A binder for this site on serine/threonine-protein kinase BRI1-like protein 2 from Triticinae faced a mixed chemical problem. The surface presented nonpolar side chains, polar loops and a strand edge, so covering it meant burying hydrocarbon while replacing the hydrogen bonds that polar groups would otherwise make with water. All structures and binding effects described here were computed, and none was tested experimentally.

Target sequence: MAGIDLSGNSLSQEIPGGLTTLLGLRYLNLSGNHLSGCIPEDIGNLVLLESLDLSQNQLSGEIPPSFAALKAMSALNLSTNDLSGRIPTGSQLQTLVDPSIYSNNPGLCGFPLKDCVNSSDTDAK

Starting minibinder, 74 residues: MKKTITYPVKLIDSDKDNKKIEVYEDGKKIDYKDKKFKKEKKLAELSKILRILIELAKEDLSPGDELTVKIKYD

Co-folded model of the target and the binder:
């Protein structure tokens, strides 16, 4: 078993935590639905994942820090959601330099997008 | 060899009984809850995936609706 594609199905629930138990998964495409809630925090369990497309949904919250565990990832698309906060850092993730991966998530910051605002450095002249 | 198999999932009736879901492969209804699926590693994995996806989808389906599940094999 290598991949699951549920794209374009008008699904509106949350991503089920059970999906992160499918440890052999290399491809996951849930794009083009109305999925809500957060990306499961244990997504990093899918250490074989090469391609993840969650674009064009209504996902919210932060991108889980466990994304740093996804060492095989070569294709990622989280664009067009309501994700927020700092994009996780990791040696493999930072090779994915295309900012369009994260586009249309107005709350996201950090490489490859604009840096997150630091609170104290800009007040003085 | 890469192979993508499409599994139509149909909601048959939600008003008479618990929601009744039918799953098809190549036009034939499959019994994804059958204990035979748990005895073979490949089929047990398919059964697990279908149960997860059906739980996700059943709140979004009405009787007569169909969800398309595509599974890619290497």
């Amino acid at each position: 078993m290598a991949g699951i594609d549920l794209s374009g199905n008008s699904l509106s629930q949350e991503i089920p935590g059970g999906l992160t138990t499918l440890l052999g998964l290399r491809y996951l495409n849930l794009s083009g639905n109305h999925l809500s809630g957060c990306i499961p925090e244990d997504i990093g369990n899918l250490v074989l994942l090469e391609s993840l497309d969650l674009s064009q949904n209504q996902l919210s919250g932060e991108i889980p820090p466990s994304f740093a565990a996804l060492k095989a990832m070569s294709a990622l698309n989280l664009s067009t959601n309501d994700l927020s906060g700092r994009i996780p850092t990791g040696s493999q993730l930072q090779t994915l330099v295309d900012p369009s991966i994260y586009s249309n998530n107005p709350g996201l910051c950090g490489f490859p997008l604009k840096d997150c605002v630091n609170s104290s450095d800009t007040d003085a002249k | 060899m890469k192979k993508t198999i499409t599994y139509p999932v149909k909601l048959i009736d939600s008003d008479k009984d618990n929601k009744k879901i039918e799953v098809y492969e190549d036009g034939k209804k499959i019994d994804y809850k059958d204990k035979k699926f748990k005895k073979e590693k490949k089929l047990a994995e398919l059964s697990k995936i279908l149960r997860i996806l059906i739980e996700l989808a059943k709140e979004d389906l009405s009787p007569g609706d169909e969800l398309t599940v595509k599974i890619k094999y290497d």

The binder's second helix lay across target L11, P16, L19 and L22, while its third strand paired with the backbone of target A2, G3 and D5. Each mutant was compared with the baseline, the best design up to that point. Residues belong to the binder unless assigned to the target.

## Mutant 1

The D60→S + K72→T mutant was predicted to bind more strongly than the starting design. Serine kept the hydrogen bond to the backbone of target S12 but gave up aspartate's bond to target Q13. Threonine preserved the strand pairing, and K2 took over packing against target Y27. Both mutations entered the baseline, their separate effects unresolved.

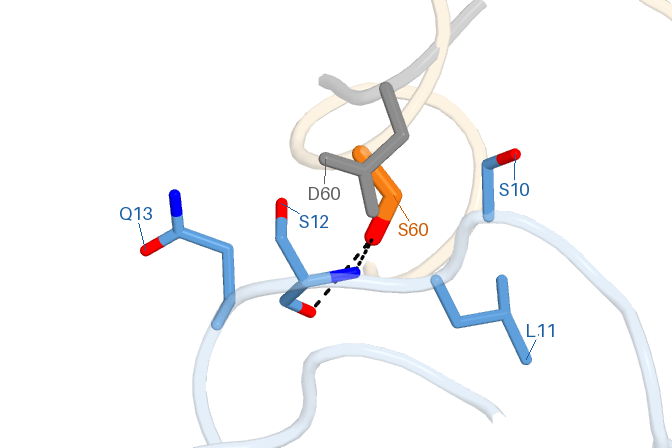
D60→S beside target S10, L11, S12 and Q13, with the old side chain gray, the new one orange and target residues blue. These views use one predicted model apiece and draw its polar contacts as dashes; the description keeps to bonds found in a majority of the models.

## Mutant 2

In the model, I49→N + L67→Q looked like a large step backward. I49 had rested against target M1, I4 and L22, and L67 against target N9. With polar amides in their places, the binder could not be reliably positioned, perhaps because it had lost necessary hydrophobic surface.

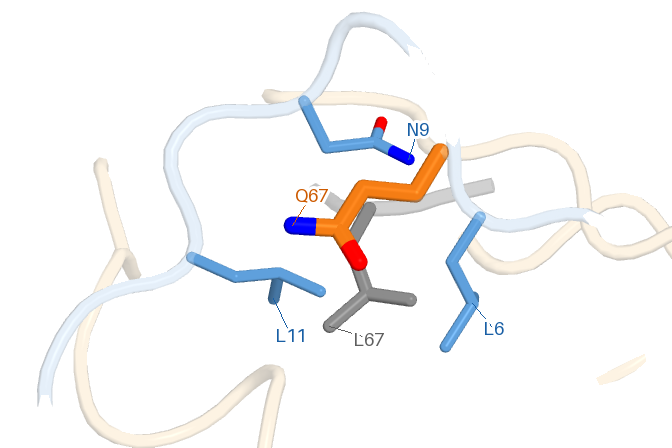
L67→Q with target L6, N9 and L11.

## Mutant 3

With K70→Y + D74→L, predicted binding went down. Tyrosine retained the contacts with target D5, but leucine, though touching target R26, could not reproduce aspartate's salt bridge to it. That loss was a plausible cause, as was the disappearance of T68's backbone hydrogen bond to target N9.

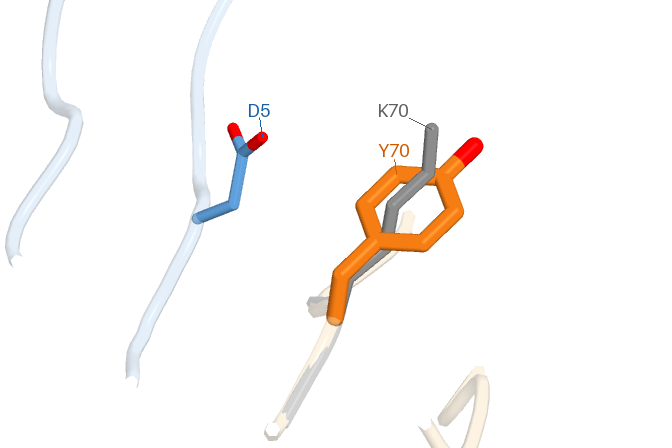
K70→Y with target D5.

## Mutant 4

The computed effect of L56→Q + I71→Y + T72→F was to weaken binding greatly. Glutamine lost contact with target L11, and tyrosine shifted from target M1 to A2. Phenylalanine reached target D5 and Y27 but no longer paired with target A2, while K2 left target Y27. The two rings may have crowded the strand, although no mutation was isolated.

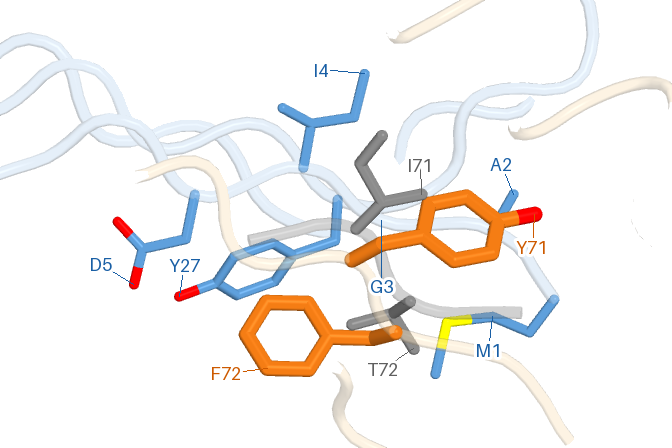
T72→F + I71→Y with target M1 through D5 and Y27.

## Mutant 5

The K2→S + S60→N + T72→K mutant was expected to bind more weakly than the baseline. Shortening K2 removed its hydrogen bond and packing with target Y27, which the restored K72 did not replace. Asparagine still bonded to target S12, but I52 and E59 lost contact with target P16 and Q13, respectively. Either region could have contributed.

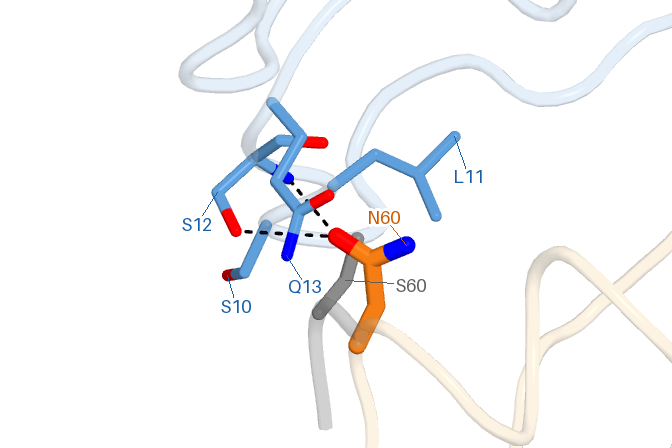
S60→N with target S10 through Q13.

## Mutant 6

T72→I looked like an improvement in predicted binding. Isoleucine kept the backbone bonds to target A2 and G3 and added packing against target Y27. Like threonine, it is β-branched and suits a strand, but its larger, nonpolar side chain probably covered the aromatic ring better. It joined the baseline.

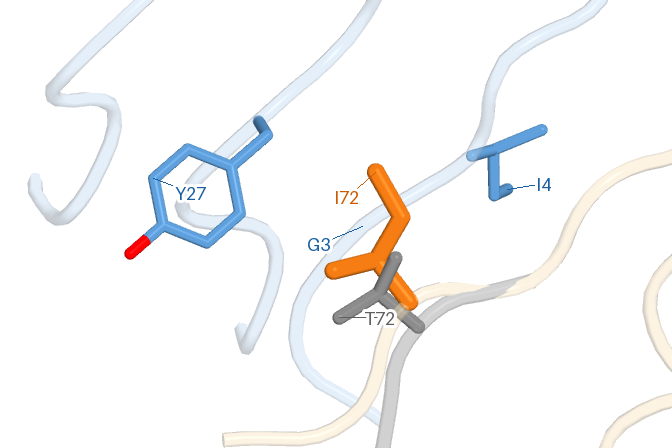
T72→I with target G3, I4 and Y27.

## Mutant 7

With S47→I + E59→R + Y73→L, modeled binding fell sharply. Arginine added a hydrogen bond to the backbone of target E14, leucine stayed against target M1, and position 47 had no persistent target contact before or after. These contacts did not explain the decline.

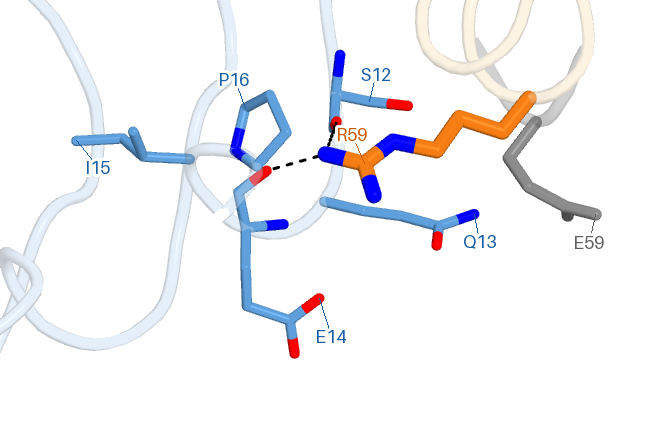
E59→R with target S12 through P16.

## Mutant 8

K41→T + K70→E + I71→V weakened predicted binding severely. Glutamate preserved the backbone pairing but placed a negative charge beside target D5, making repulsion a likely contributor. Valine still touched target M1, and neither residue at 41 engaged the target steadily.

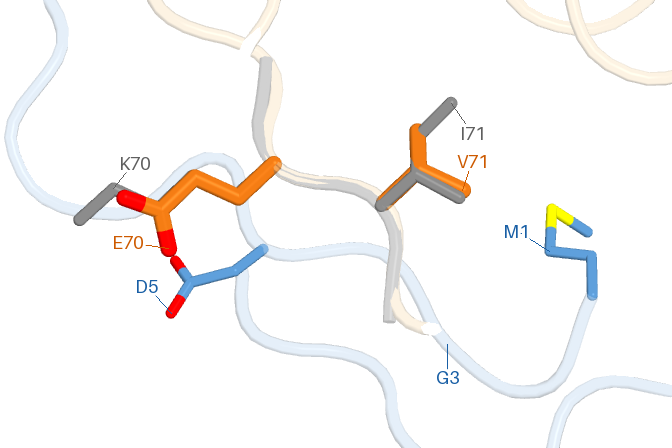
K70→E + I71→V with target M1, G3 and D5.

## Mutant 9

The E59→R + S60→I + L67→K mutant was predicted to bind far more weakly than the baseline. No dependable bound arrangement emerged. Isoleucine removed the hydroxyl beside target S12, and lysine introduced charge where leucine had met target N9 and L11; either might have destabilized the complex.

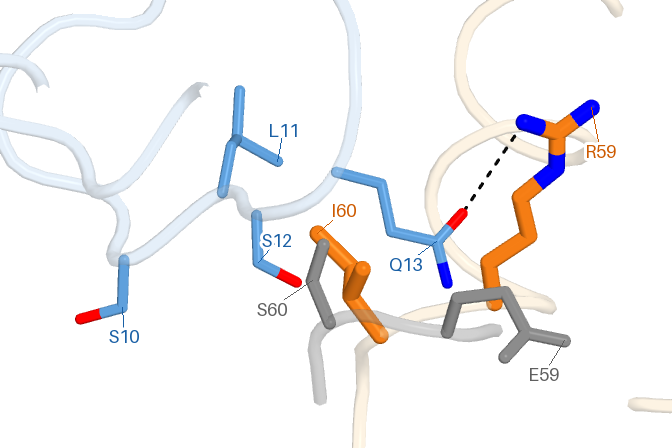
S60→I + E59→R with target S10 through Q13.

## Mutant 10

By computation, L53→W looked like a step backward. Leucine had touched target L6, and tryptophan also reached target P16 and L30, but neighboring I52 lost target L19. The bulky indole probably disturbed the helix's fit despite its wider reach.

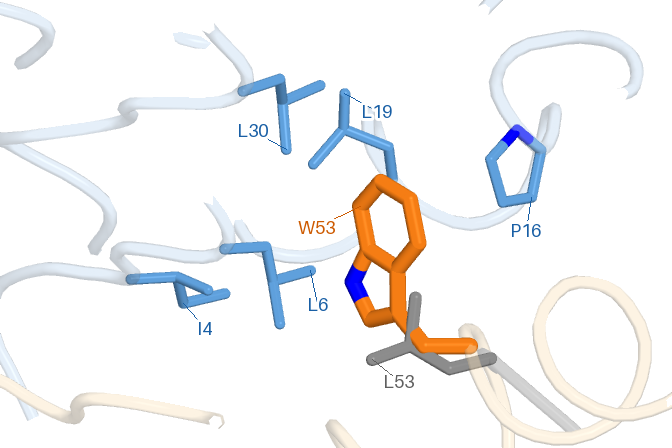
L53→W with target I4, L6, P16, L19 and L30.

## Mutant 11

With I52→V + L61→F + L67→K, expected binding dropped steeply. The shorter valine touched target P16 but lost target L19 and L22. Lysine bonded to the backbone of target N9 and left target L11, which phenylalanine now contacted. The new contacts apparently failed to offset the lost aliphatic packing.

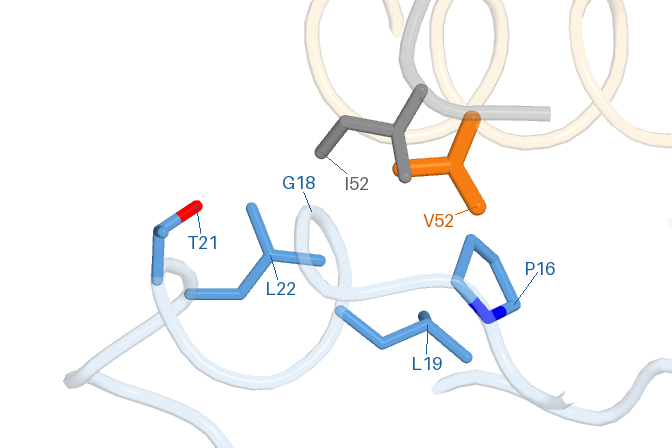
I52→V with target P16, G18, L19, T21 and L22.

## Mutant 12

The modeled effect of I12→D was to weaken binding. Neither side chain at this first-strand position made lasting target contact. Aspartate's poor strand propensity offered a possible indirect explanation.

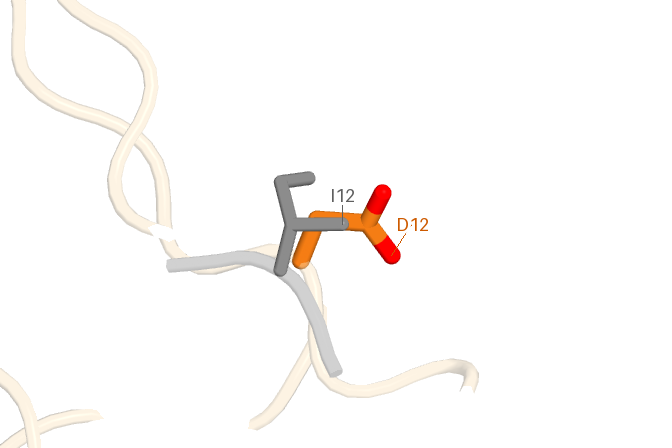
Close-up of I12→D.

## Mutant 13

The K41→Y + V69→A mutant was expected to show weaker binding than the baseline. Alanine only grazed target L6, against which valine had packed, although I71 gained contact with target I4. Position 41 remained unengaged, and the two effects could not be separated.

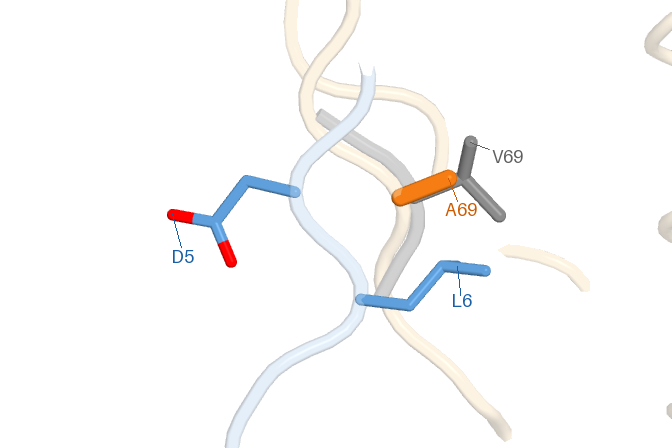
V69→A with target D5 and L6.

## Mutant 14

K36→E looked like a setback for predicted binding. This charge reversal lay in the first helix, with no stable target contact in either form, so the interface supplied no explanation.

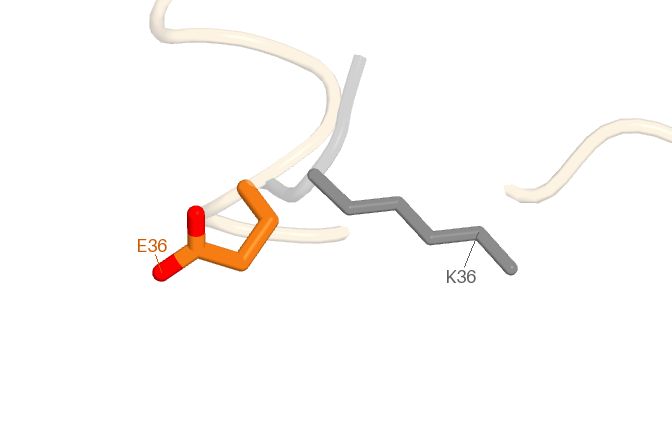
Close-up of K36→E.

## Mutant 15

With E59→R + V69→A + Y73→L, computed binding went up. Arginine kept the packing on target Q13 and donated hydrogen bonds to the backbone of target S12 and E14, which a carboxylate cannot do. Alanine and leucine retained contact with target L6 and M1, respectively. Elsewhere, I71 reached target I4 and K48 bonded to target T21, while K70 lost its packing on target D5.

All three mutations were carried forward. Each had appeared in a poorer mutant, suggesting either that their earlier partners were responsible or that their value depended on the combination.

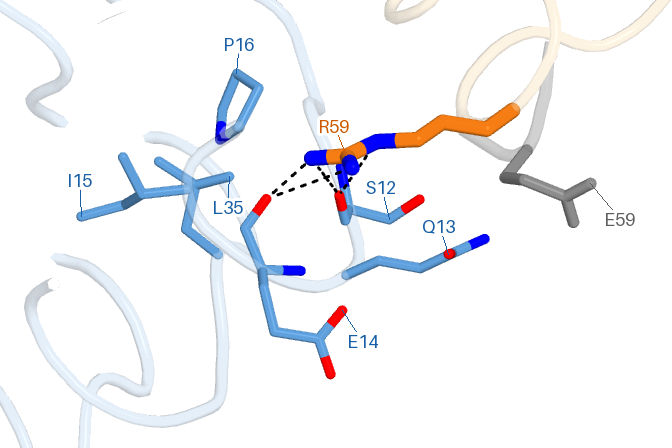
E59→R with target S12 through P16 and L35.

## Mutant 16

K28→V greatly weakened predicted binding, and the baseline was retained. This loop position held no consistent target contact as lysine or valine, leaving the loss unexplained.

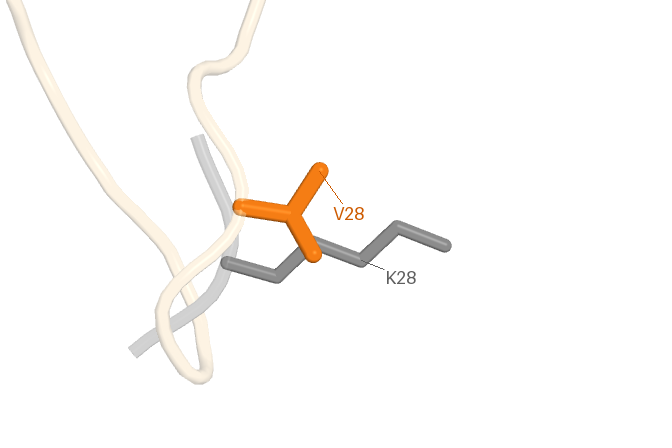
Close-up of K28→V.

## The resulting interface

Mutant 15 was the best design, predicted to bind far better than the start. It carried E59→R + D60→S + V69→A + K72→I + Y73→L.

Final sequence: MKKTITYPVKLIDSDKDNKKIEVYEDGKKIDYKDKKFKKEKKLAELSKILRILIELAKRSLSPGDELTAKIILD

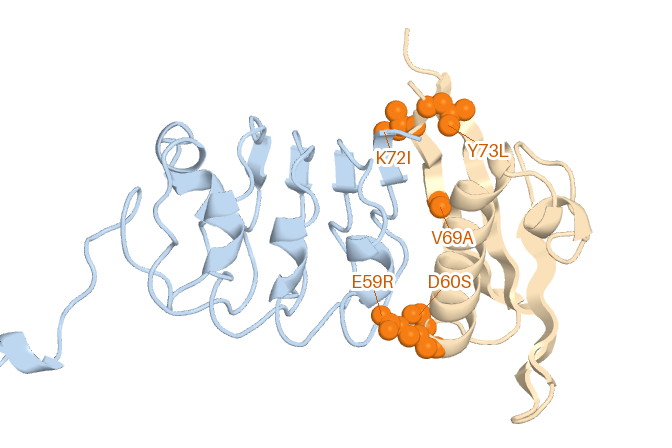
The final complex, with the target pale blue, the binder pale orange and side chains differing from the start as orange spheres.

The predictions favored aliphatic side chains at helix positions 49, 52, 53 and 56, covering the target's nonpolar patch, and leucine at 67. Alongside them, they favored a strand paired through positions 70 and 72, with isoleucines at 71 against target M1 and I4 and at 72 against target Y27. Alanine at 69 and leucine at 73 were supported only together with R59. At the rim, the preferred design placed hydrogen-bond donors at 59 and 60 along the target's S12 to E14 loop, lysines at 2 and 48 by target Y27 and T21, and an acid at 74 opposite target R26.

The predictions disfavored tryptophan at 53 and, on evidence from combined mutations, polar replacements at 49, 56 and 67, a shorter side chain at 52, paired aromatics at 71 and 72, and negative charge facing target D5. They also favored retaining I12, K28 and K36, even though these made no steady contact with the target.